The binder, a 118-residue nanobody, covers a patch of strands and adjoining loops on an FHA domain-containing protein from Amycolatopsis. The patch mixes hydrophobic side chains with polar and charged ones. All structures and binding outcomes here are computational predictions, and none comes from an assay.

Target sequence: MDGAGRARLRELPAAGRLVIGRDAGADVALRHDGAASRSHAEITVGADGHVLADLGSRNGTFHNGERVGEPVPLSPGDLIRCGDTVLAVTSGGTPVSAVDGTTRS

Starting binder: QVKLEESGGGLVQAGGSLRLSCAASGRTFSLLLMGWFRQTPGKERELVAAIFRRDGYTHYADSVKGRFTISRDNAKSTVYLQMNSLKPEDTAVYYCAAPLKGRPGFYWGPGTQVTVSS

In silico complex, binder last:
């Protein structure tokens, strides 16, 4: 977790859920973003790759500028906005990009 | 469909400035966000800057903060990237990007080469 208050994509746990928000327990901490909710959004690893969902945030979660209603799939290079924070989805070097859905859920 | 056309690239000495322009045409819905990415051979494209239509919010990669400014002319559907204090490390092909409608990914322009000589 980035303790400097900047939001960055980071290595996900091998079991694929990543919570984005202001809460200290969030996997991607937005601690200095007053426009972000405590539990703002999540990225999960599914059979078809990574999926972004809004967790009932006050100001919404935006995928490439579009408000997320239903969960949406992600591709490398996509931009996620929560409050005043923008996160870029990466394809290389991160376990999130490499995790597949082999454990059928 | 969205058509994106970059211009303004070229060769410049370190410390110099360039202004890139990206004209967008086609469906305006896909313009909720516009961005600039760059790519050097052998590396992935990286985000340089983005501007959001809804509120005008701008975002920059750490490597360009304070040197680059993204702006938008809503009347012309044009996005600009003012690049100041250029460094050799800024040498890349710069791509204008706008999101695909209703799905992940972006429309990309053909790119414009920026070369910064030391």
């Amino acid at each position: 977790m980035d303790g400097a208050g900047r939001a960055r994509l980071r290595e996900l746990p091998a079991a694929g859920r990543l919570v984005i928000g202001r809460d200290a327990g969030a996997d991607v901490a937005l601690r200095h973003d007053g426009a972000a909710s405590r539990s703002h959004a999540e990225i999960t690893v599914g059979a078809d790759g990574h999926v972004l969902a809004d967790l009932g945030s006050r100001n919404g979660t935006f995928h490439n500028g579009e408000r997320v209603g239903e969960p949406v799939p992600l591709s490398p290079g996509d931009l996620i906005r929560c409050g005043d924070t923008v996160l870029a989805v990466t394809s290389g070097g991160t376990p999130v990009s490499a995790v597949d859905g082999t454990t059928r859920s | 469909q969205v058509k994106l056309e970059e211009s303004g690239g070229g060769l410049v000495q370190a410390g110099g400035s360039l202004r890139l322009s990206c004209a967008a045409s086609g469906r305006t819905f896909s313009l909720l966000l516009m961005g600039w990415f760059r790519q050097t051979p052998g590396k992935e494209r990286e985000l340089v800057a983005a501007i959001f239509r809804r509120d005008g919010y701008t975002h920059y990669a750490d490597s360009v903060k304070g040197r680059f400014t993204i702006s938008r002319d809503n009347a012309k559907s044009t996005v600009y990237l003012q690049m100041n204090s250029l460094k050799p490390e800024d040498t890349a092909v710069y791509y204008c990007a706008a999101p695909l409608k209703g799905r992940p990914g972006f429309y990309w322009g053909p790119g414009t080469q920026v070369t910064v000589s030391s």

Residues are numbered sequentially along each chain, without an antibody numbering scheme. Every edit is to the binder, and each design is compared with the parent sequence, meaning the best design so far.

## Design 1: Leu33 and His59

Q: Leu33 in CDR1 rests against the target's Asn64, Gly65 and Leu79, and His59 in CDR2 against its Val86. Do p.Leu33Ser and p.His59Trp reduce affinity?

A: Yes, predicted affinity falls sharply, and the parent sequence stays. No reliable pose emerges. Serine may give up needed hydrophobic contact, or tryptophan may crowd its neighbours.

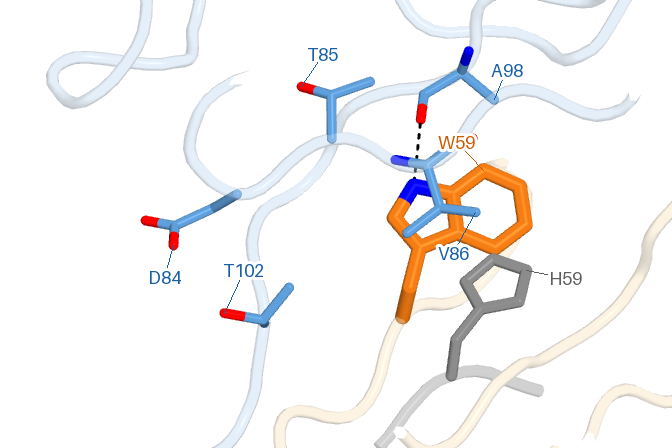
p.His59Trp near the target's Asp84, Val86 and Thr102, with the old side chain gray, the new one orange and target residues blue. Here and below, any dashes link polar atoms that lie close in one sampled model; the discussion ignores those that don't recur across predictions.

## Design 2: Gly102 and Phe106

Q: In CDR3, Gly102 grazes the target's Glu66, while Phe106 lies against its Asn64 and Leu79. Do p.Gly102Asn and p.Phe106Tyr enhance binding?

A: No, predicted binding is far weaker, and both are dropped. The binder cannot be placed with confidence. Asparagine could restrict the loop, or tyrosine could bring a hydroxyl into nonpolar surroundings.

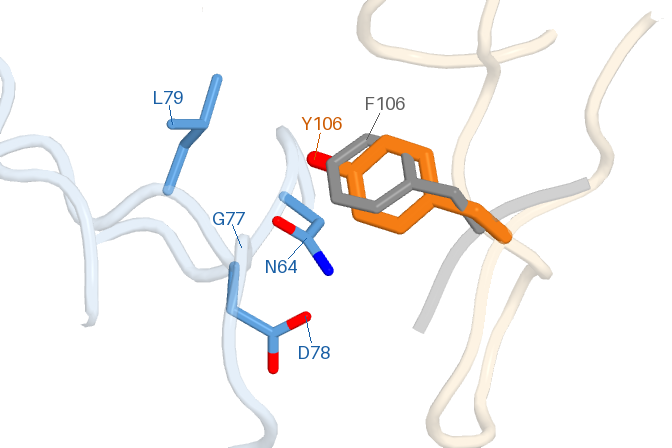
p.Phe106Tyr, laid onto the parent's pose, near the target's Asn64, Asp78 and Leu79.

## Design 3: Tyr57 and Gly105

Q: Tyr57 in CDR2 contacts the target's Arg81 and Asp84 and hydrogen-bonds to the Asp84 backbone. The backbone of Gly105 in CDR3 bonds to the target's Asp78. Would p.Tyr57His with p.Gly105Ala be an upgrade?

A: No, a large predicted downgrade, so neither is kept. The pose becomes uncertain. Histidine may be too polar here, or alanine may disfavor the backbone shape that reaches Asp78.

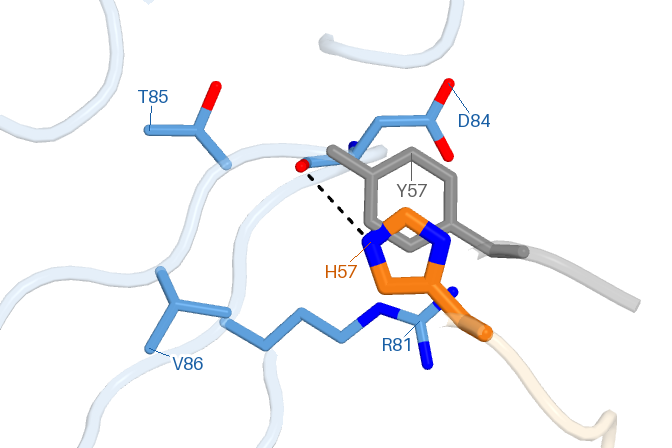
p.Tyr57His beside the target's Arg81, Asp84 and Val86.

## Design 4: Asp55 and Tyr57

Q: Asp55 in CDR2 forms a salt bridge with the target's Arg81, which Tyr57 also touches, along with Asp84. Do p.Asp55Glu and p.Tyr57Ala reduce affinity?

A: Yes, modelled affinity decreases, with no dependable pose, and the parent sequence stands. Glutamate keeps the charge but reaches farther, while alanine removes the whole ring. Either could loosen the hold on Arg81.

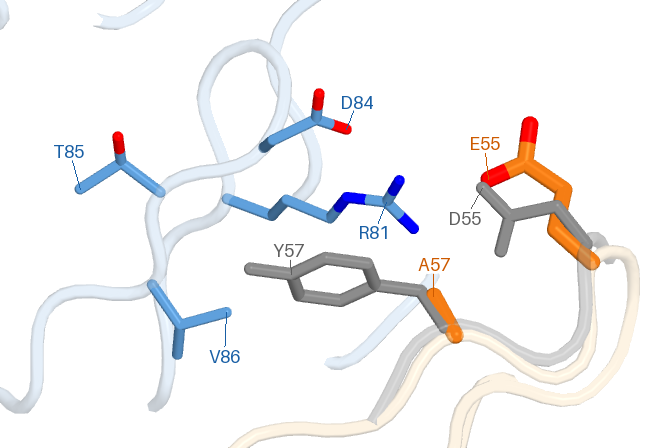
p.Tyr57Ala and p.Asp55Glu, laid onto the parent's pose, near the target's Arg81 and Asp84.

## Design 5: Tyr57 and Phe106

Q: Tyr57 covers the target's Arg81 and Asp84, and Phe106 its Asn64 and Leu79. Does a variant with p.Tyr57Arg and p.Phe106Tyr enhance binding?

A: No, computed binding drops steeply, and the pair is discarded. No trustworthy pose is found. The new arginine might repel the target's Arg81, but Tyr106 also appears in design 2 and could be responsible.

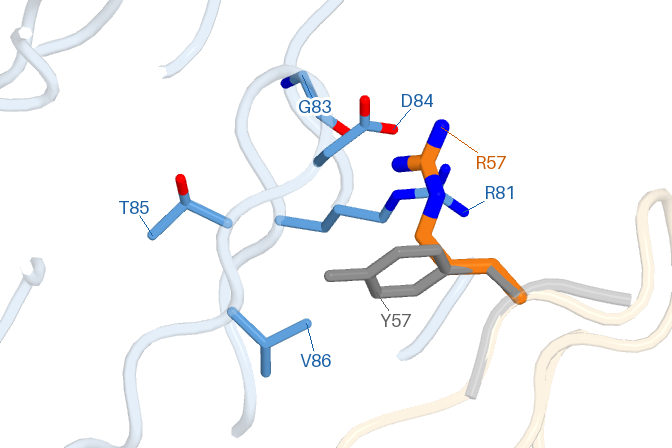
p.Tyr57Arg, laid onto the parent's pose, near the target's Arg81, Asp84 and Val86.

## Design 6: Leu33 and Asp55

Q: Leu33 meets the target's Asn64, Gly65 and Leu79, and Asp55 pairs with its Arg81. Suppose someone swaps in p.Leu33Ser and p.Asp55Trp. Is that an upgrade?

A: No, a severe predicted downgrade, and neither carries forward. The model settles on no clear pose. Hydrophobic surface and a bridging charge disappear together, so their effects cannot be separated.

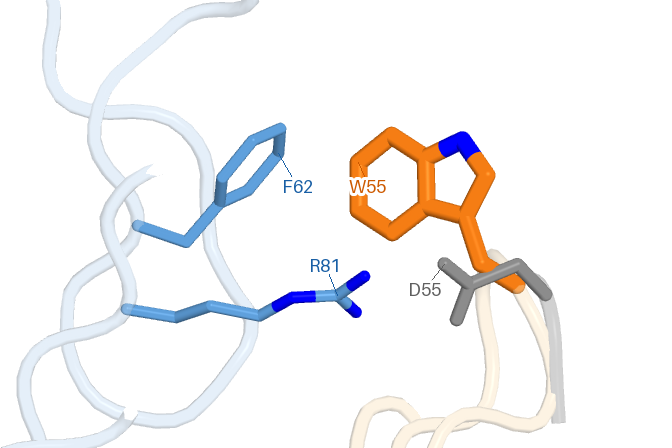
p.Asp55Trp, laid onto the parent's pose, near the target's Phe62 and Arg81.

## Design 7: Tyr57

Q: Tyr57 leans on the target's Arg81 and Asp84, with a hydrogen bond to the Asp84 backbone. Does p.Tyr57Phe reduce affinity?

A: No, predicted affinity increases, and this becomes the parent sequence. Phe57 keeps both contacts without the hydrogen bond, suggesting that nonpolar surface matters more than the hydroxyl. Perhaps the bond does not repay the cost of pulling that hydroxyl out of water.

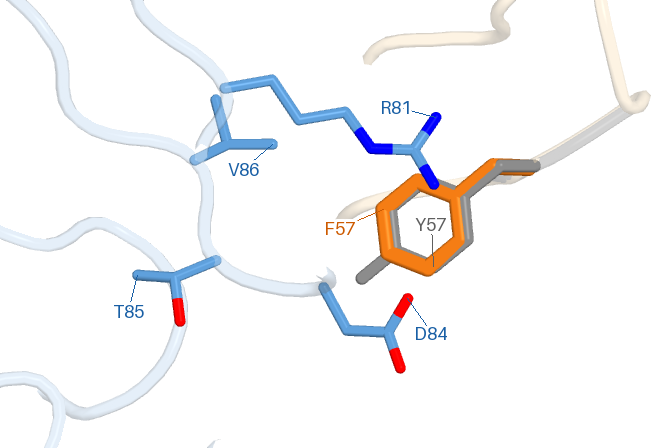
p.Tyr57Phe beside the target's Arg81, Asp84 and Val86.

## Design 8: Pro104

Q: Pro104 in CDR3 sits against the target's Pro73, Leu74 and Ser75. Does p.Pro104Leu enhance binding?

A: No, it reduces predicted binding and is set aside. The pose shifts, Leu104 finds no consistent contact, and the binder's Gly105 loses its bond to the target's Asp78. In this version of the loop, proline's rigid ring may hold the backbone in place.

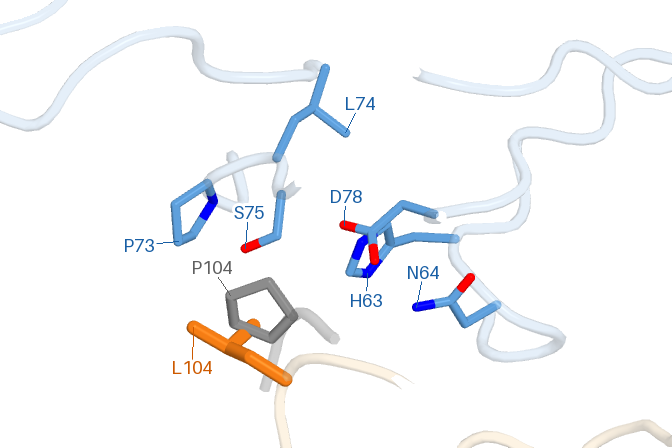
p.Pro104Leu near the target's Pro73, Leu74, Ser75 and Asp78.

## Design 9: Leu33 and Asp55

Q: Leu33 now contacts the target's Asn64 and Leu79, and Asp55 still bridges to its Arg81. Would p.Leu33Ile with p.Asp55Ser be an upgrade?

A: No, a large modelled downgrade without a reliable pose, so the parent sequence stays. Isoleucine remains hydrophobic, whereas serine cannot form a salt bridge. The lost charge is a plausible cause, though the altered shape at position 33 may contribute.

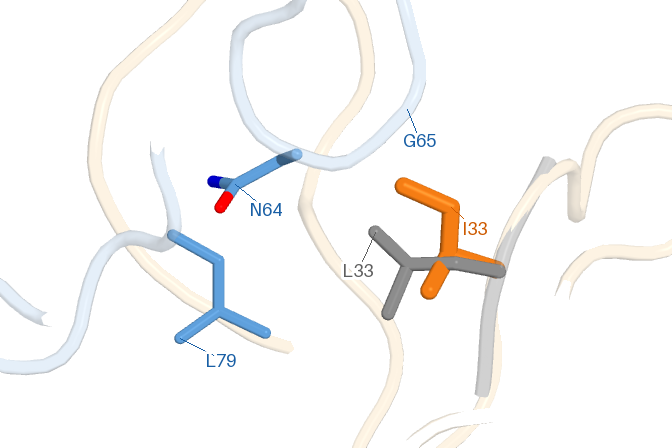
p.Leu33Ile, laid onto the parent's pose, near the target's Asn64, Gly65 and Leu79.

## Design 10: Pro99 and Pro104

Q: In CDR3, Pro99 touches the target's Asn64, and Pro104 its Pro73, Leu74 and Ser75. Do p.Pro99Gly and p.Pro104Leu reduce affinity?

A: No, computed affinity rises, and both enter the parent sequence. The pose shifts and Gly99 only brushes Asn64. Leu104 now lies against the target's His63 and Pro73 and makes a backbone hydrogen bond to Asn64. The binder's Gly102 gains a backbone bond to the target's Glu66, while Gly105 and Phe106 let go of its Asp78.

Only Gly99 distinguishes this from design 8, so its flexibility probably lets the loop seat Leu104. The glycine edit is never tested alone.

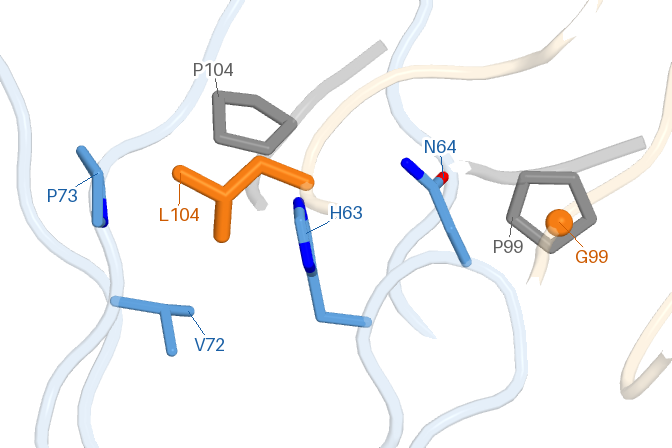
p.Pro104Leu and p.Pro99Gly, with the old binder laid onto the new pose, near the target's His63, Asn64 and Pro73.

## Design 11: Lys101 and Tyr107

Q: In CDR3, Lys101 skims the target's Glu66, and Tyr107 has no lasting contact. Do p.Lys101Ala and p.Tyr107Arg enhance binding?

A: No, predicted binding is about the same, and neither is adopted. Although the pose shifts, Ala101 still skims Glu66 and Arg107 finds no steady partner. Both positions appear peripheral.

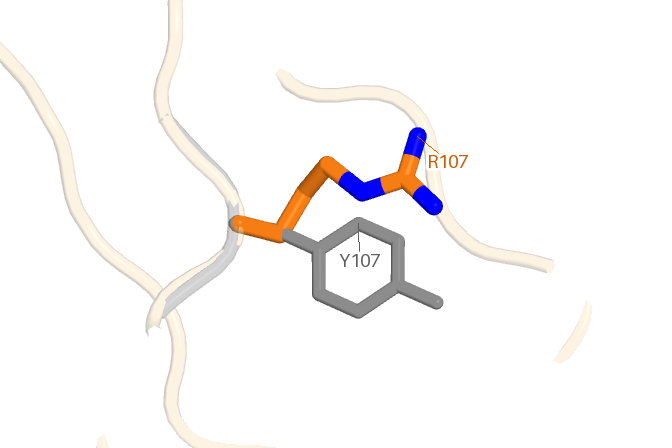
p.Tyr107Arg, with the old binder laid onto the new pose and no target residue close enough to draw.

## Design 12: Asp55

Q: Asp55 holds its salt bridge to the target's Arg81. Suppose someone swaps in p.Asp55Tyr alone. Is that an upgrade?

A: No, a large predicted downgrade, and aspartate stays. No convincing pose remains. This edit isolates position 55, and suggests that a bulky neutral ring cannot replace a short acid beside Arg81. The paired glutamate, tryptophan and serine edits fit that reading.

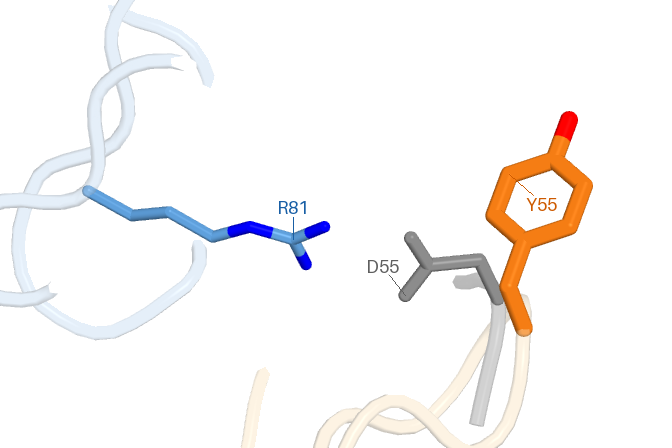
p.Asp55Tyr, laid onto the parent's pose, beside the target's Arg81.

## Design 13: Phe57 and Lys101

Q: Phe57 rests against the target's Arg81 and Asp84, while Lys101 lightly contacts its Glu66. Do p.Phe57Leu and p.Lys101Asn reduce affinity?

A: Yes, expected affinity falls sharply, the pose is uncertain, and both are dropped. Since position 101 accepts alanine in design 11, the shorter, branched leucine is the likelier cause, though asparagine could also disturb CDR3.

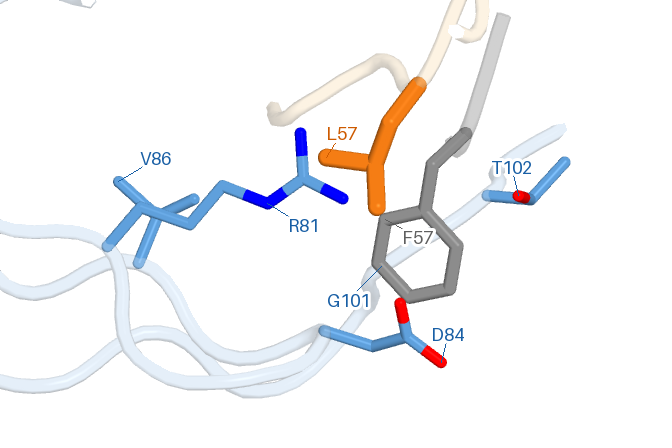
p.Phe57Leu near the target's Arg81, Asp84 and Val86.

## Design 14: Leu33 and Phe106

Q: Leu33 and Phe106 both meet the target's Asn64 and Leu79, and Leu33 also touches its Gly65. Do p.Leu33Val and p.Phe106Leu enhance binding?

A: Yes, predicted binding improves, giving a new parent sequence. Val33 keeps Asn64 and Gly65, Leu106 keeps Asn64, and both release Leu79. As the pose shifts, the binder's framework Phe37 reaches the target's Gly77, and Leu104 trades His63 for Val72. Smaller hydrophobic side chains may let the surfaces settle together, but neither edit can be credited alone.

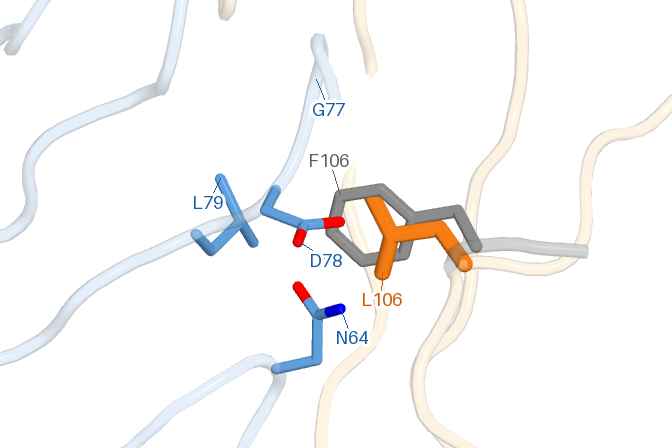
p.Phe106Leu near the target's Asn64, Gly77 and Leu79.

## Design 15: Leu104 and Leu106

Q: Leu104 contacts the target's Val72 and Pro73 and bonds through its backbone to Asn64, which Leu106 also touches. Would p.Leu104Gln with p.Leu106Val be an upgrade?

A: No, a computed downgrade, so both leucines stay. In the shifted pose, Gln104 retains only Pro73, and Val106 just grazes the target's Asn64, Gly77 and Asp78. The binder's Arg54 also loses the target's Phe62. Glutamine may be too polar, or valine too short.

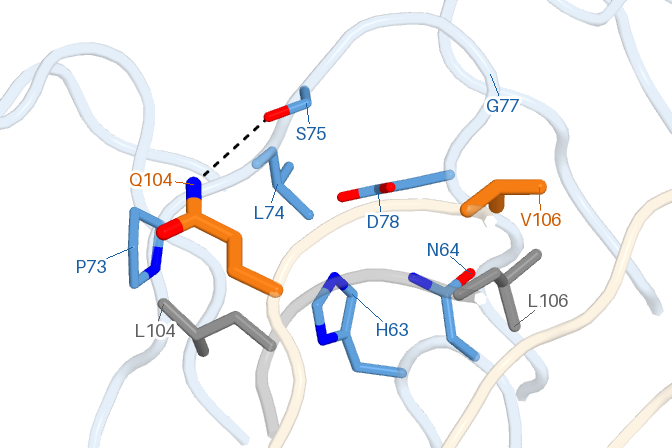
p.Leu104Gln and p.Leu106Val near the target's Asn64, Pro73 and Asp78.

## Design 16: Phe57

Q: Phe57 lies against the target's Arg81 and Asp84. Does p.Phe57Met reduce affinity?

A: No, predicted affinity holds roughly steady, and the parent sequence keeps phenylalanine. Met57 makes both contacts, so a ring seems optional. Flexible, unbranched methionine may reach surface that leucine cannot.

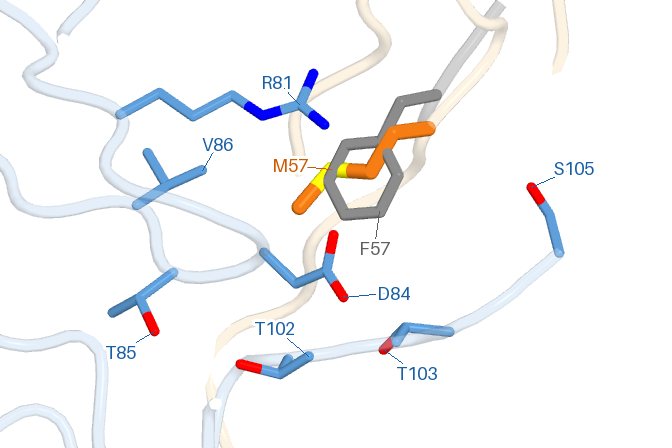
p.Phe57Met beside the target's Arg81, Asp84 and Val86.

## Design 17: Leu106

Q: Leu106 sits against the target's Asn64. Does p.Leu106Met enhance binding?

A: No, modelled binding is essentially unaltered, and leucine stays. Met106 keeps Asn64 and also reaches the target's Leu79, so an added contact need not bring a gain.

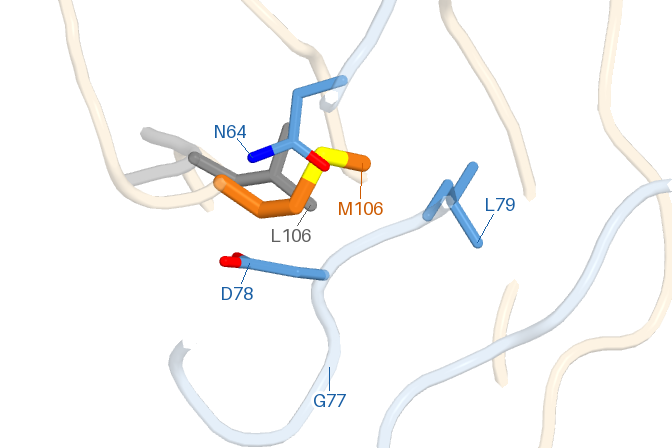
p.Leu106Met near the target's Asn64, Gly77 and Leu79.

## What the predictions favor

The best overall is design 14, carrying p.Leu33Val, p.Tyr57Phe, p.Pro99Gly, p.Pro104Leu and p.Phe106Leu. It is predicted to bind far better than the starting binder, with a confidently modelled interface.

Final binder: QVKLEESGGGLVQAGGSLRLSCAASGRTFSLLVMGWFRQTPGKERELVAAIFRRDGFTHYADSVKGRFTISRDNAKSTVYLQMNSLKPEDTAVYYCAAGLKGRLGLYWGPGTQVTVSS

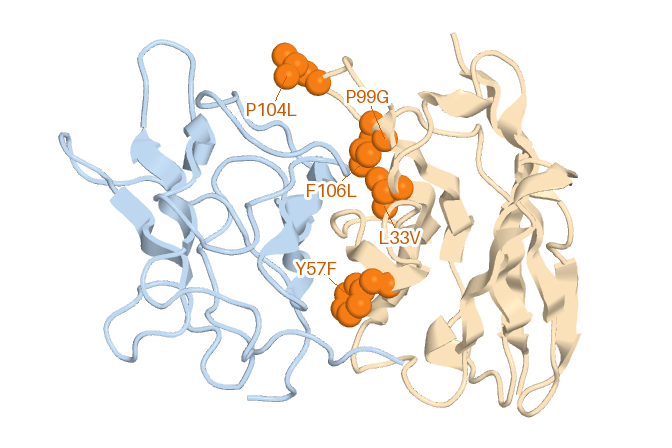
The whole final complex, with the target pale blue, the binder pale orange and side chains that differ from the start as orange spheres.

Around the target's Arg81, the predictions favor aspartate at binder position 55 and a large nonpolar side chain, phenylalanine or methionine, at 57. The binder's Phe52 and His59 cover the target's nearby Val86.

Around the target's Asn64, they favor modest hydrophobic residues: valine at binder position 33 with leucine or methionine at 106. Leu104, accompanied by Gly99, covers the target's Val72 and Pro73, while backbone hydrogen bonds tie CDR3 to Asn64 and Glu66. The framework also contributes, with Phe37 and Leu47 against the target's Leu79 and Glu44 bonded to its Ser91, though these positions are never edited.

The predictions argue against replacing Asp55, or introducing Leu104 while Pro99 remains. With less certainty, since these edits come in pairs, they also disfavor serine at 33; histidine, arginine, alanine or leucine at 57; glutamine at 104; and tyrosine or valine at 106.